Nanobody design against the anti-sigma F factor antagonist

The target, an anti-sigma F factor antagonist from Eubacteriales: MELDLEIRQDTLIVRPQGELDLGVADLLRHTLEDYLNRYNVRHLVLNLSRVTFIDSSCLGVILGRYKRLAREGGKVSLVGLQPHVHRICELSGLFQVMGEYSTEEEAIARAG

The starting nanobody: QVQLQESGGGLVMTGGSLRLSCAVSGRTDSKIHMAWFRQAPGKEREFVSGMLGSNDVIYSADSVKDRFTISRDKTKNTVYLQMNSLKPEDTAVYYCAALVVTPIGNGLHWILPIYWGQGTQVTVSS

Residues are numbered sequentially along each chain, without an antibody numbering scheme. All structures and binding effects here come from computation, and none is an experimental result.

The site spans the target's N-terminal strand and a nearby helix. The nanobody's CDR3 runs along the strand, forming backbone hydrogen bonds with target Leu3, Leu5 and Ile7, while CDR2 and the framework meet the helix around target Asp26, Leu27, His30 and Asp34. Each candidate makes one swap in the baseline, the best design so far.

1. What happens when CDR3 Trp110 is changed to Tyr? Prediction: the candidate is expected to be a weaker binder. Tryptophan lies against target Leu5, Ile7, Tyr35 and Tyr39. Tyrosine keeps the backbone bond to Leu5 and hydrogen-bonds to Tyr39, but no longer packs against Leu5, and binder Leu108 loses its packing too. Small gains elsewhere apparently cannot replace that nonpolar coverage.

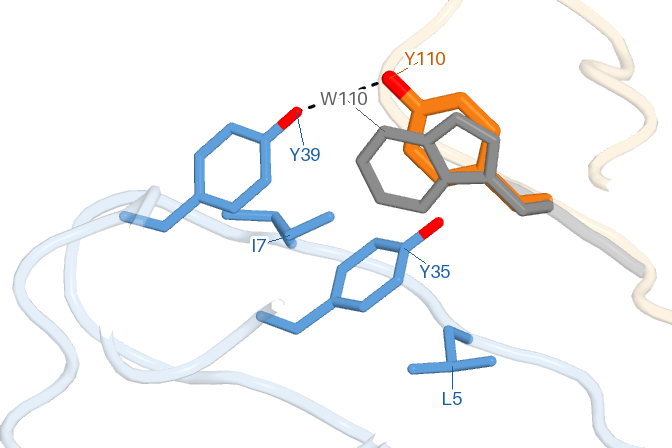
Trp110 (old, gray) to Tyr (new, orange), with target Leu5, Ile7, Tyr35 and Tyr39 in blue. These views use one predicted model apiece and draw its polar contacts as dashes; the description keeps to bonds found in a majority of the models.

2. How does Trp110 to Phe fare? Prediction: this swap destabilizes the modelled complex. Phenylalanine retains the backbone bond and contact with target Ile7 and Tyr35, but gives up packing with Leu5 and Tyr39. A single ring seems too small for this patch, with or without a hydroxyl.

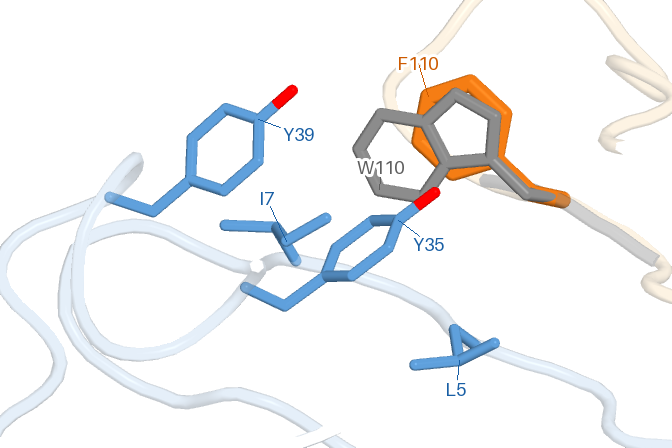
Trp110 to Phe, beside target Leu5, Ile7, Tyr35 and Tyr39.

3. What does Val101 to Leu do in CDR3? Prediction: by the model, the candidate is far less likely to bind. Both side chains only graze target Tyr35, and binder Leu112 even gains contact with target Leu3. The contacts do not explain the drop, though extra bulk may disturb the loop's shape.

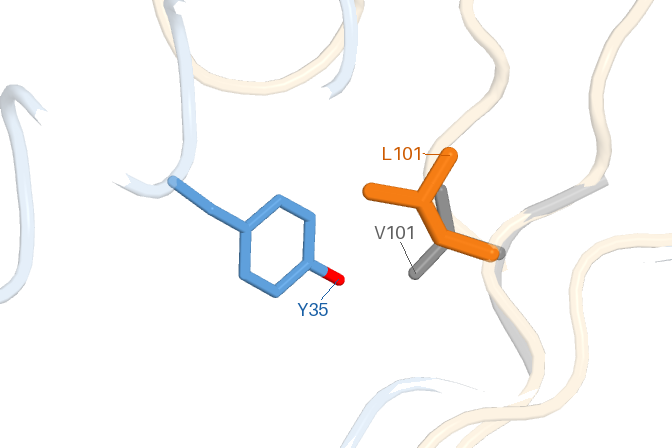
Val101 to Leu, near target Tyr35.

4. What follows from Gly53 to Val in CDR2? Prediction: a weaker binder is expected. Neither residue makes lasting contact with the target, and binder Leu112 again picks up target Leu3, so the interface offers no explanation. Glycine may permit a backbone shape that branched valine resists.

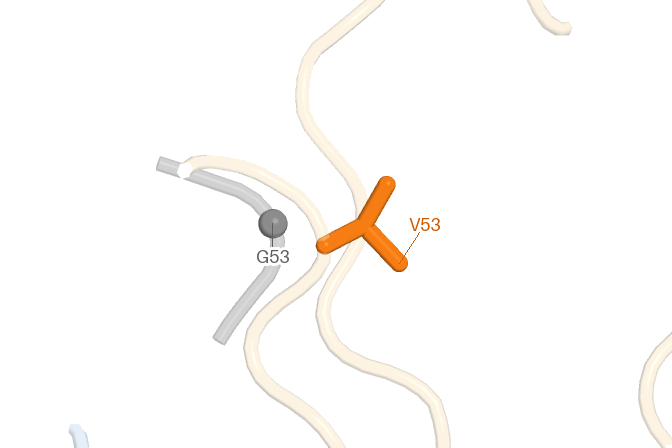
Gly53 to Val, with no target residue near enough to draw.

5. How does the complex respond to Pro113 to Lys in CDR3? Prediction: its computed stability is about unchanged. Proline brushes target Glu2, and lysine brushes Met1 and Glu2 without forming a salt bridge. Elsewhere, binder Ile114 gains a backbone bond to target Met1 while binder Leu99 loses target Leu27, among other shifts that seem to cancel. The baseline keeps proline.

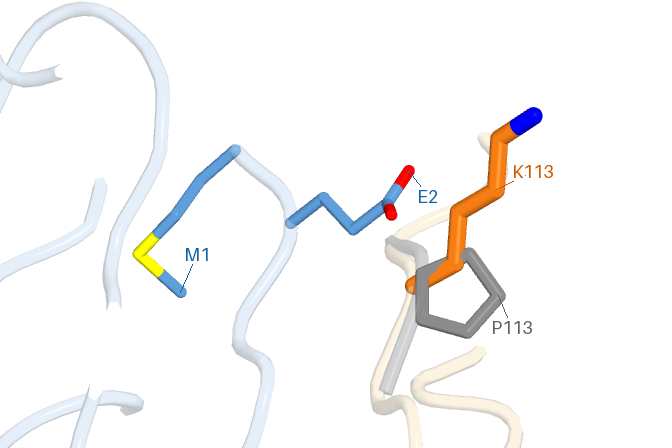
Pro113 to Lys, beside target Met1 and Glu2.

6. What is the effect of Tyr59 to Leu in CDR2? Prediction: the model makes this candidate less likely to bind. Both residues rest against target His30, but a flat aromatic ring probably suits the histidine better. The neighbors also shift: binder Leu52 trades target Asp34 for Leu27, and binder Ser54 reaches target Arg38.

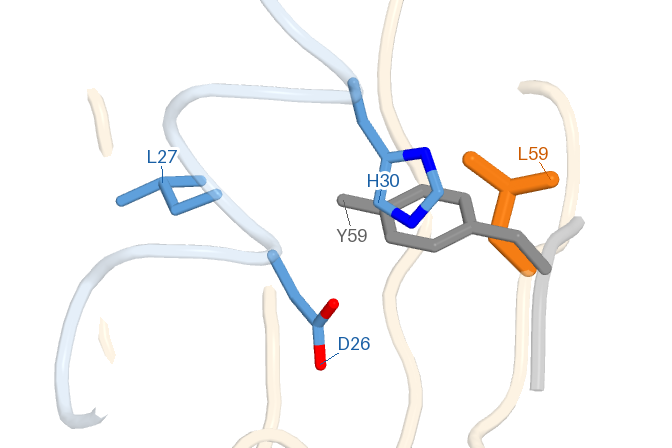
Tyr59 to Leu, with target Asp26, Leu27 and His30.

7. What comes of Leu112 to Asn in CDR3? Prediction: the swap is expected to destabilize the complex severely. Leucine sits against target Leu5 while its backbone bonds to target Leu3. With asparagine the model finds no reliable binding arrangement, so new contacts cannot be read. A polar amide is probably a poor match for these nonpolar neighbors.

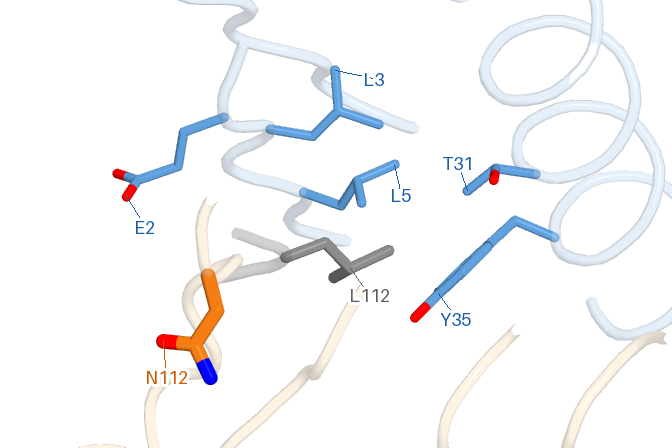
Leu112 to Asn, overlaid on the baseline pose with target Leu3, Leu5, Thr31 and Tyr35.

8. How does His109 to Asp in CDR3 turn out? Prediction: the candidate should be a much weaker binder, by the model. Histidine hydrogen-bonds to target Asp4 and lies against both Asp4 and Glu6. The aspartate variant cannot be placed with confidence, plausibly because it removes a hydrogen-bond donor and sets a negative charge beside acidic residues.

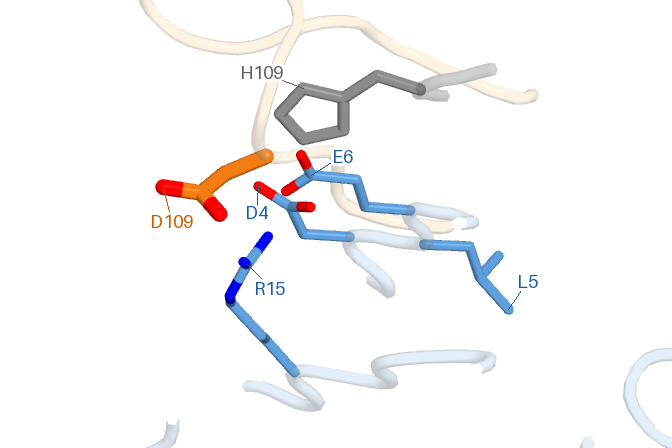
His109 to Asp, overlaid on the baseline pose with target Asp4, Leu5, Glu6 and Arg15.

9. What about Trp110 to Glu? Prediction: binding becomes far less likely in the model, and the binder's placement is uncertain. Glutamate would put a charge where tryptophan covers target Leu5, Ile7, Tyr35 and Tyr39. It lacks even the aromatic surface of tyrosine or phenylalanine, which may explain the steeper loss.

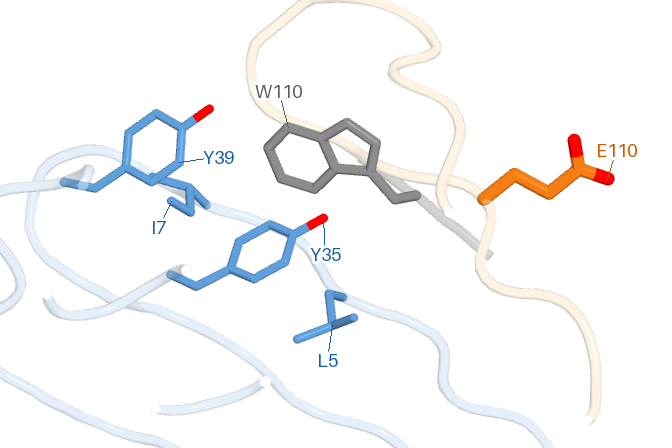
Trp110 to Glu, overlaid on the baseline pose with target Leu5, Ile7, Tyr35 and Tyr39.

10. What results from His109 to Met? Prediction: the complex is strongly destabilized in the model, and no dependable arrangement emerges. Methionine is uncharged, so repulsion cannot account for both results at this position. Like aspartate, it cannot donate histidine's hydrogen bond to target Asp4, which suggests that this bond or the ring's fit matters.

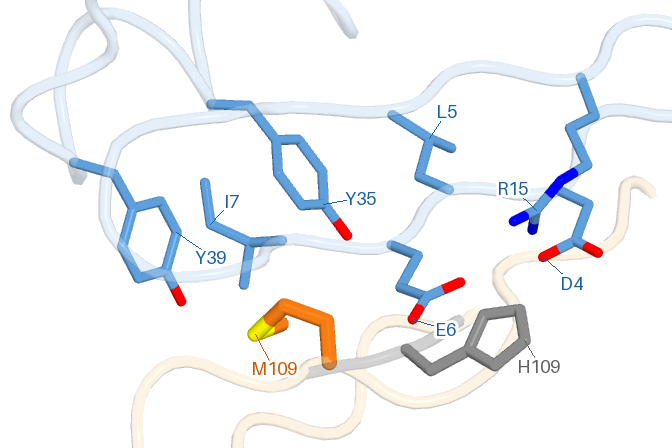
His109 to Met, with target Asp4, Glu6 and Arg15 among the surrounding residues.

11. Where does Leu112 to Phe lead? Prediction: a far weaker binder is expected. Phenylalanine keeps the backbone bond and the contact with target Leu5, and adds target Leu3, Thr31 and Tyr35, while binder Ile111 loses target Glu2. The wider contact may reflect crowding. Taken with asparagine, this suggests that size and nonpolar character both matter here.

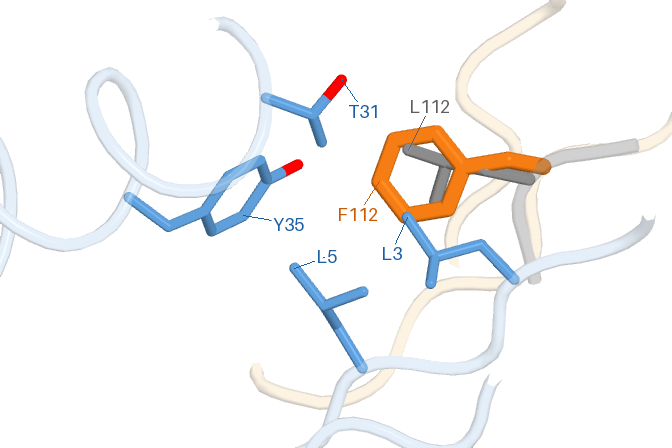
Leu112 to Phe, among target Leu3, Leu5, Thr31 and Tyr35.

12. What happens with Ile114 to Leu in CDR3? Prediction: the swap stabilizes the computed complex. Isoleucine contacts only target Met1. Leucine keeps that contact, adds a backbone bond to Met1 and reaches target Leu27, which binder Ala35 now touches too. Branching farther from the backbone seems to let it span strand end and helix. This candidate becomes the baseline.

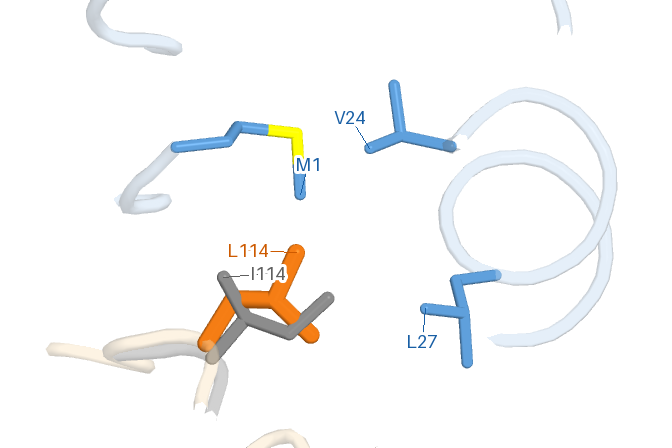
Ile114 to Leu, with target Met1, Val24 and Leu27.

13. How does Val101 to Ala fare? Prediction: the candidate is more likely to bind, by the model. Alanine, like valine, only skims target Tyr35. However, binder His33 in CDR1 now meets target Leu27 and hydrogen-bonds to Thr31, and binder Ser54 reaches target Arg38. Binder Ala35 loses its contact, and Leu114 its backbone bond. Given the leucine result, less bulk may let the loops settle against the helix. The new baseline carries both Leu114 and Ala101.

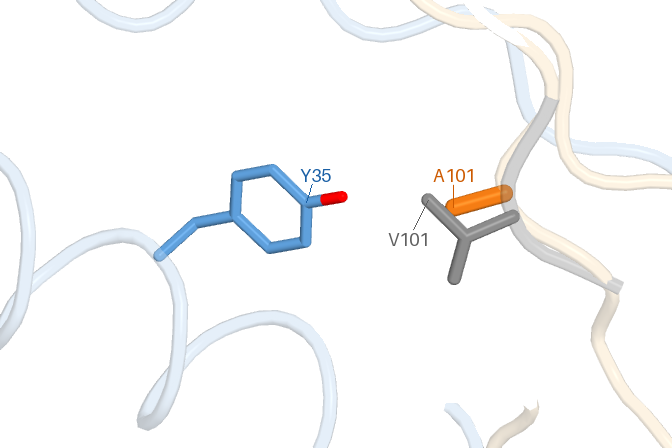
Val101 to Ala, near target Tyr35.

14. What does Leu108 to Asp do in CDR3? Prediction: the candidate is about as likely to bind as the baseline, by the model. Aspartate gives up leucine's packing with target Ile7 and Tyr39 but preserves the backbone bond to Ile7. This position seems to contribute mainly through its backbone. Leucine stays.

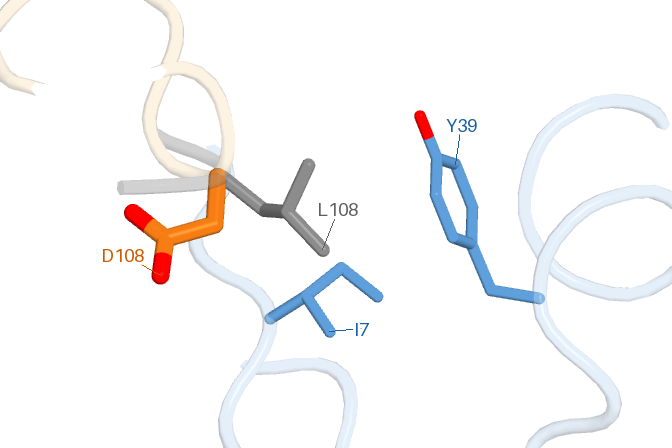
Leu108 to Asp, beside target Ile7 and Tyr39.

15. What follows from Tyr59 to Asp? Prediction: the swap greatly destabilizes the modelled complex. In this baseline, tyrosine lies against target Asp26 and His30. Aspartate loses Asp26 but still touches His30, hydrogen-bonds to it and forms a salt bridge with target Arg29. Meanwhile binder His33 loses target Leu27 and Thr31, and binder Leu52 loses target Asp34. As with leucine, the missing ring may be the cost, perhaps compounded by a negative charge near Asp26.

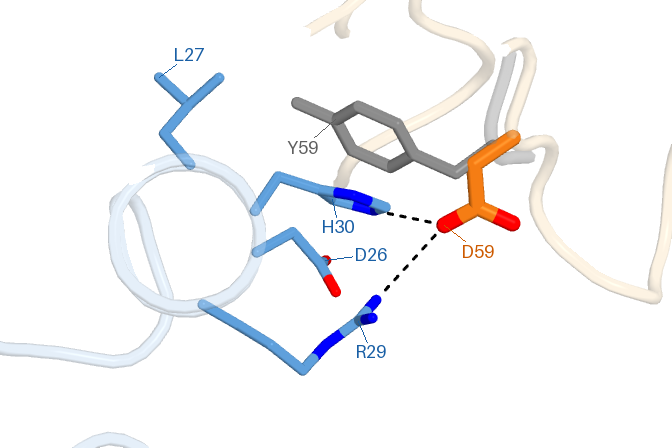
Tyr59 to Asp, with target Asp26, Leu27, Arg29 and His30.

16. What is the effect of Leu112 to Glu? Prediction: the candidate is expected to be a much weaker binder, and its position on the target is unresolved. Where leucine meets target Leu5, glutamate would probably bury a charge. This fits a snug, nonpolar space that also disfavors asparagine and phenylalanine.

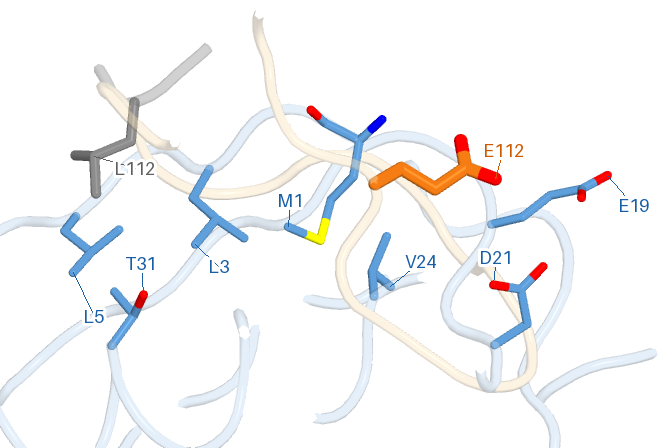
Leu112 to Glu, overlaid on the baseline pose with target Leu3, Leu5 and Thr31 among the nearby residues.

The best design combines Ile114 to Leu with Val101 to Ala. It is predicted to be far more likely to bind than the starting nanobody, and its interface is modelled with confidence.

Its sequence: QVQLQESGGGLVMTGGSLRLSCAVSGRTDSKIHMAWFRQAPGKEREFVSGMLGSNDVIYSADSVKDRFTISRDKTKNTVYLQMNSLKPEDTAVYYCAALVATPIGNGLHWILPLYWGQGTQVTVSS

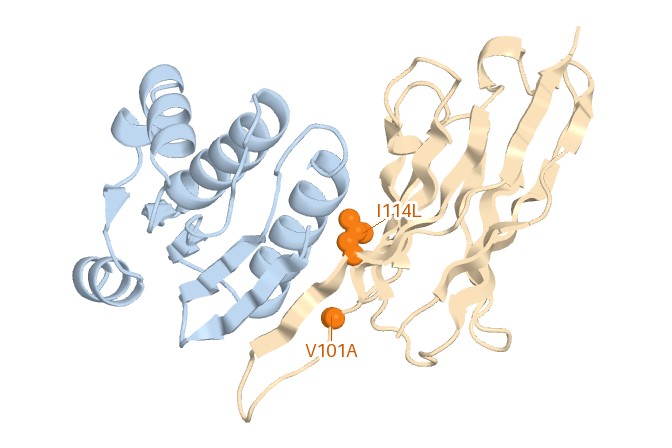
The final complex, with the target pale blue, the binder pale orange and the changed side chains as orange spheres.

The predictions favor a CDR3 that pairs its backbone with the target's strand through binder positions 108, 110 and 112. Position 109 prefers histidine, hydrogen-bonded to target Asp4. Position 110 wants tryptophan's broad surface over target Leu5, Ile7, Tyr35 and Tyr39, and position 112 wants a leucine-sized nonpolar group against Leu5. On the helix side, the model favors binder Leu114 reaching target Leu27 and binder Tyr59 against target His30. Small residues do best at binder positions 53 and 101, while 108 and 113 tolerate the charged swaps tried.

The predictions argue against acidic side chains at binder positions 59, 109, 110 and 112, a smaller ring at 110, and added bulk at 53, 101 or 112. They also caution against trading a well-fitted side chain for a new hydrogen bond, a salt bridge or simply more contact.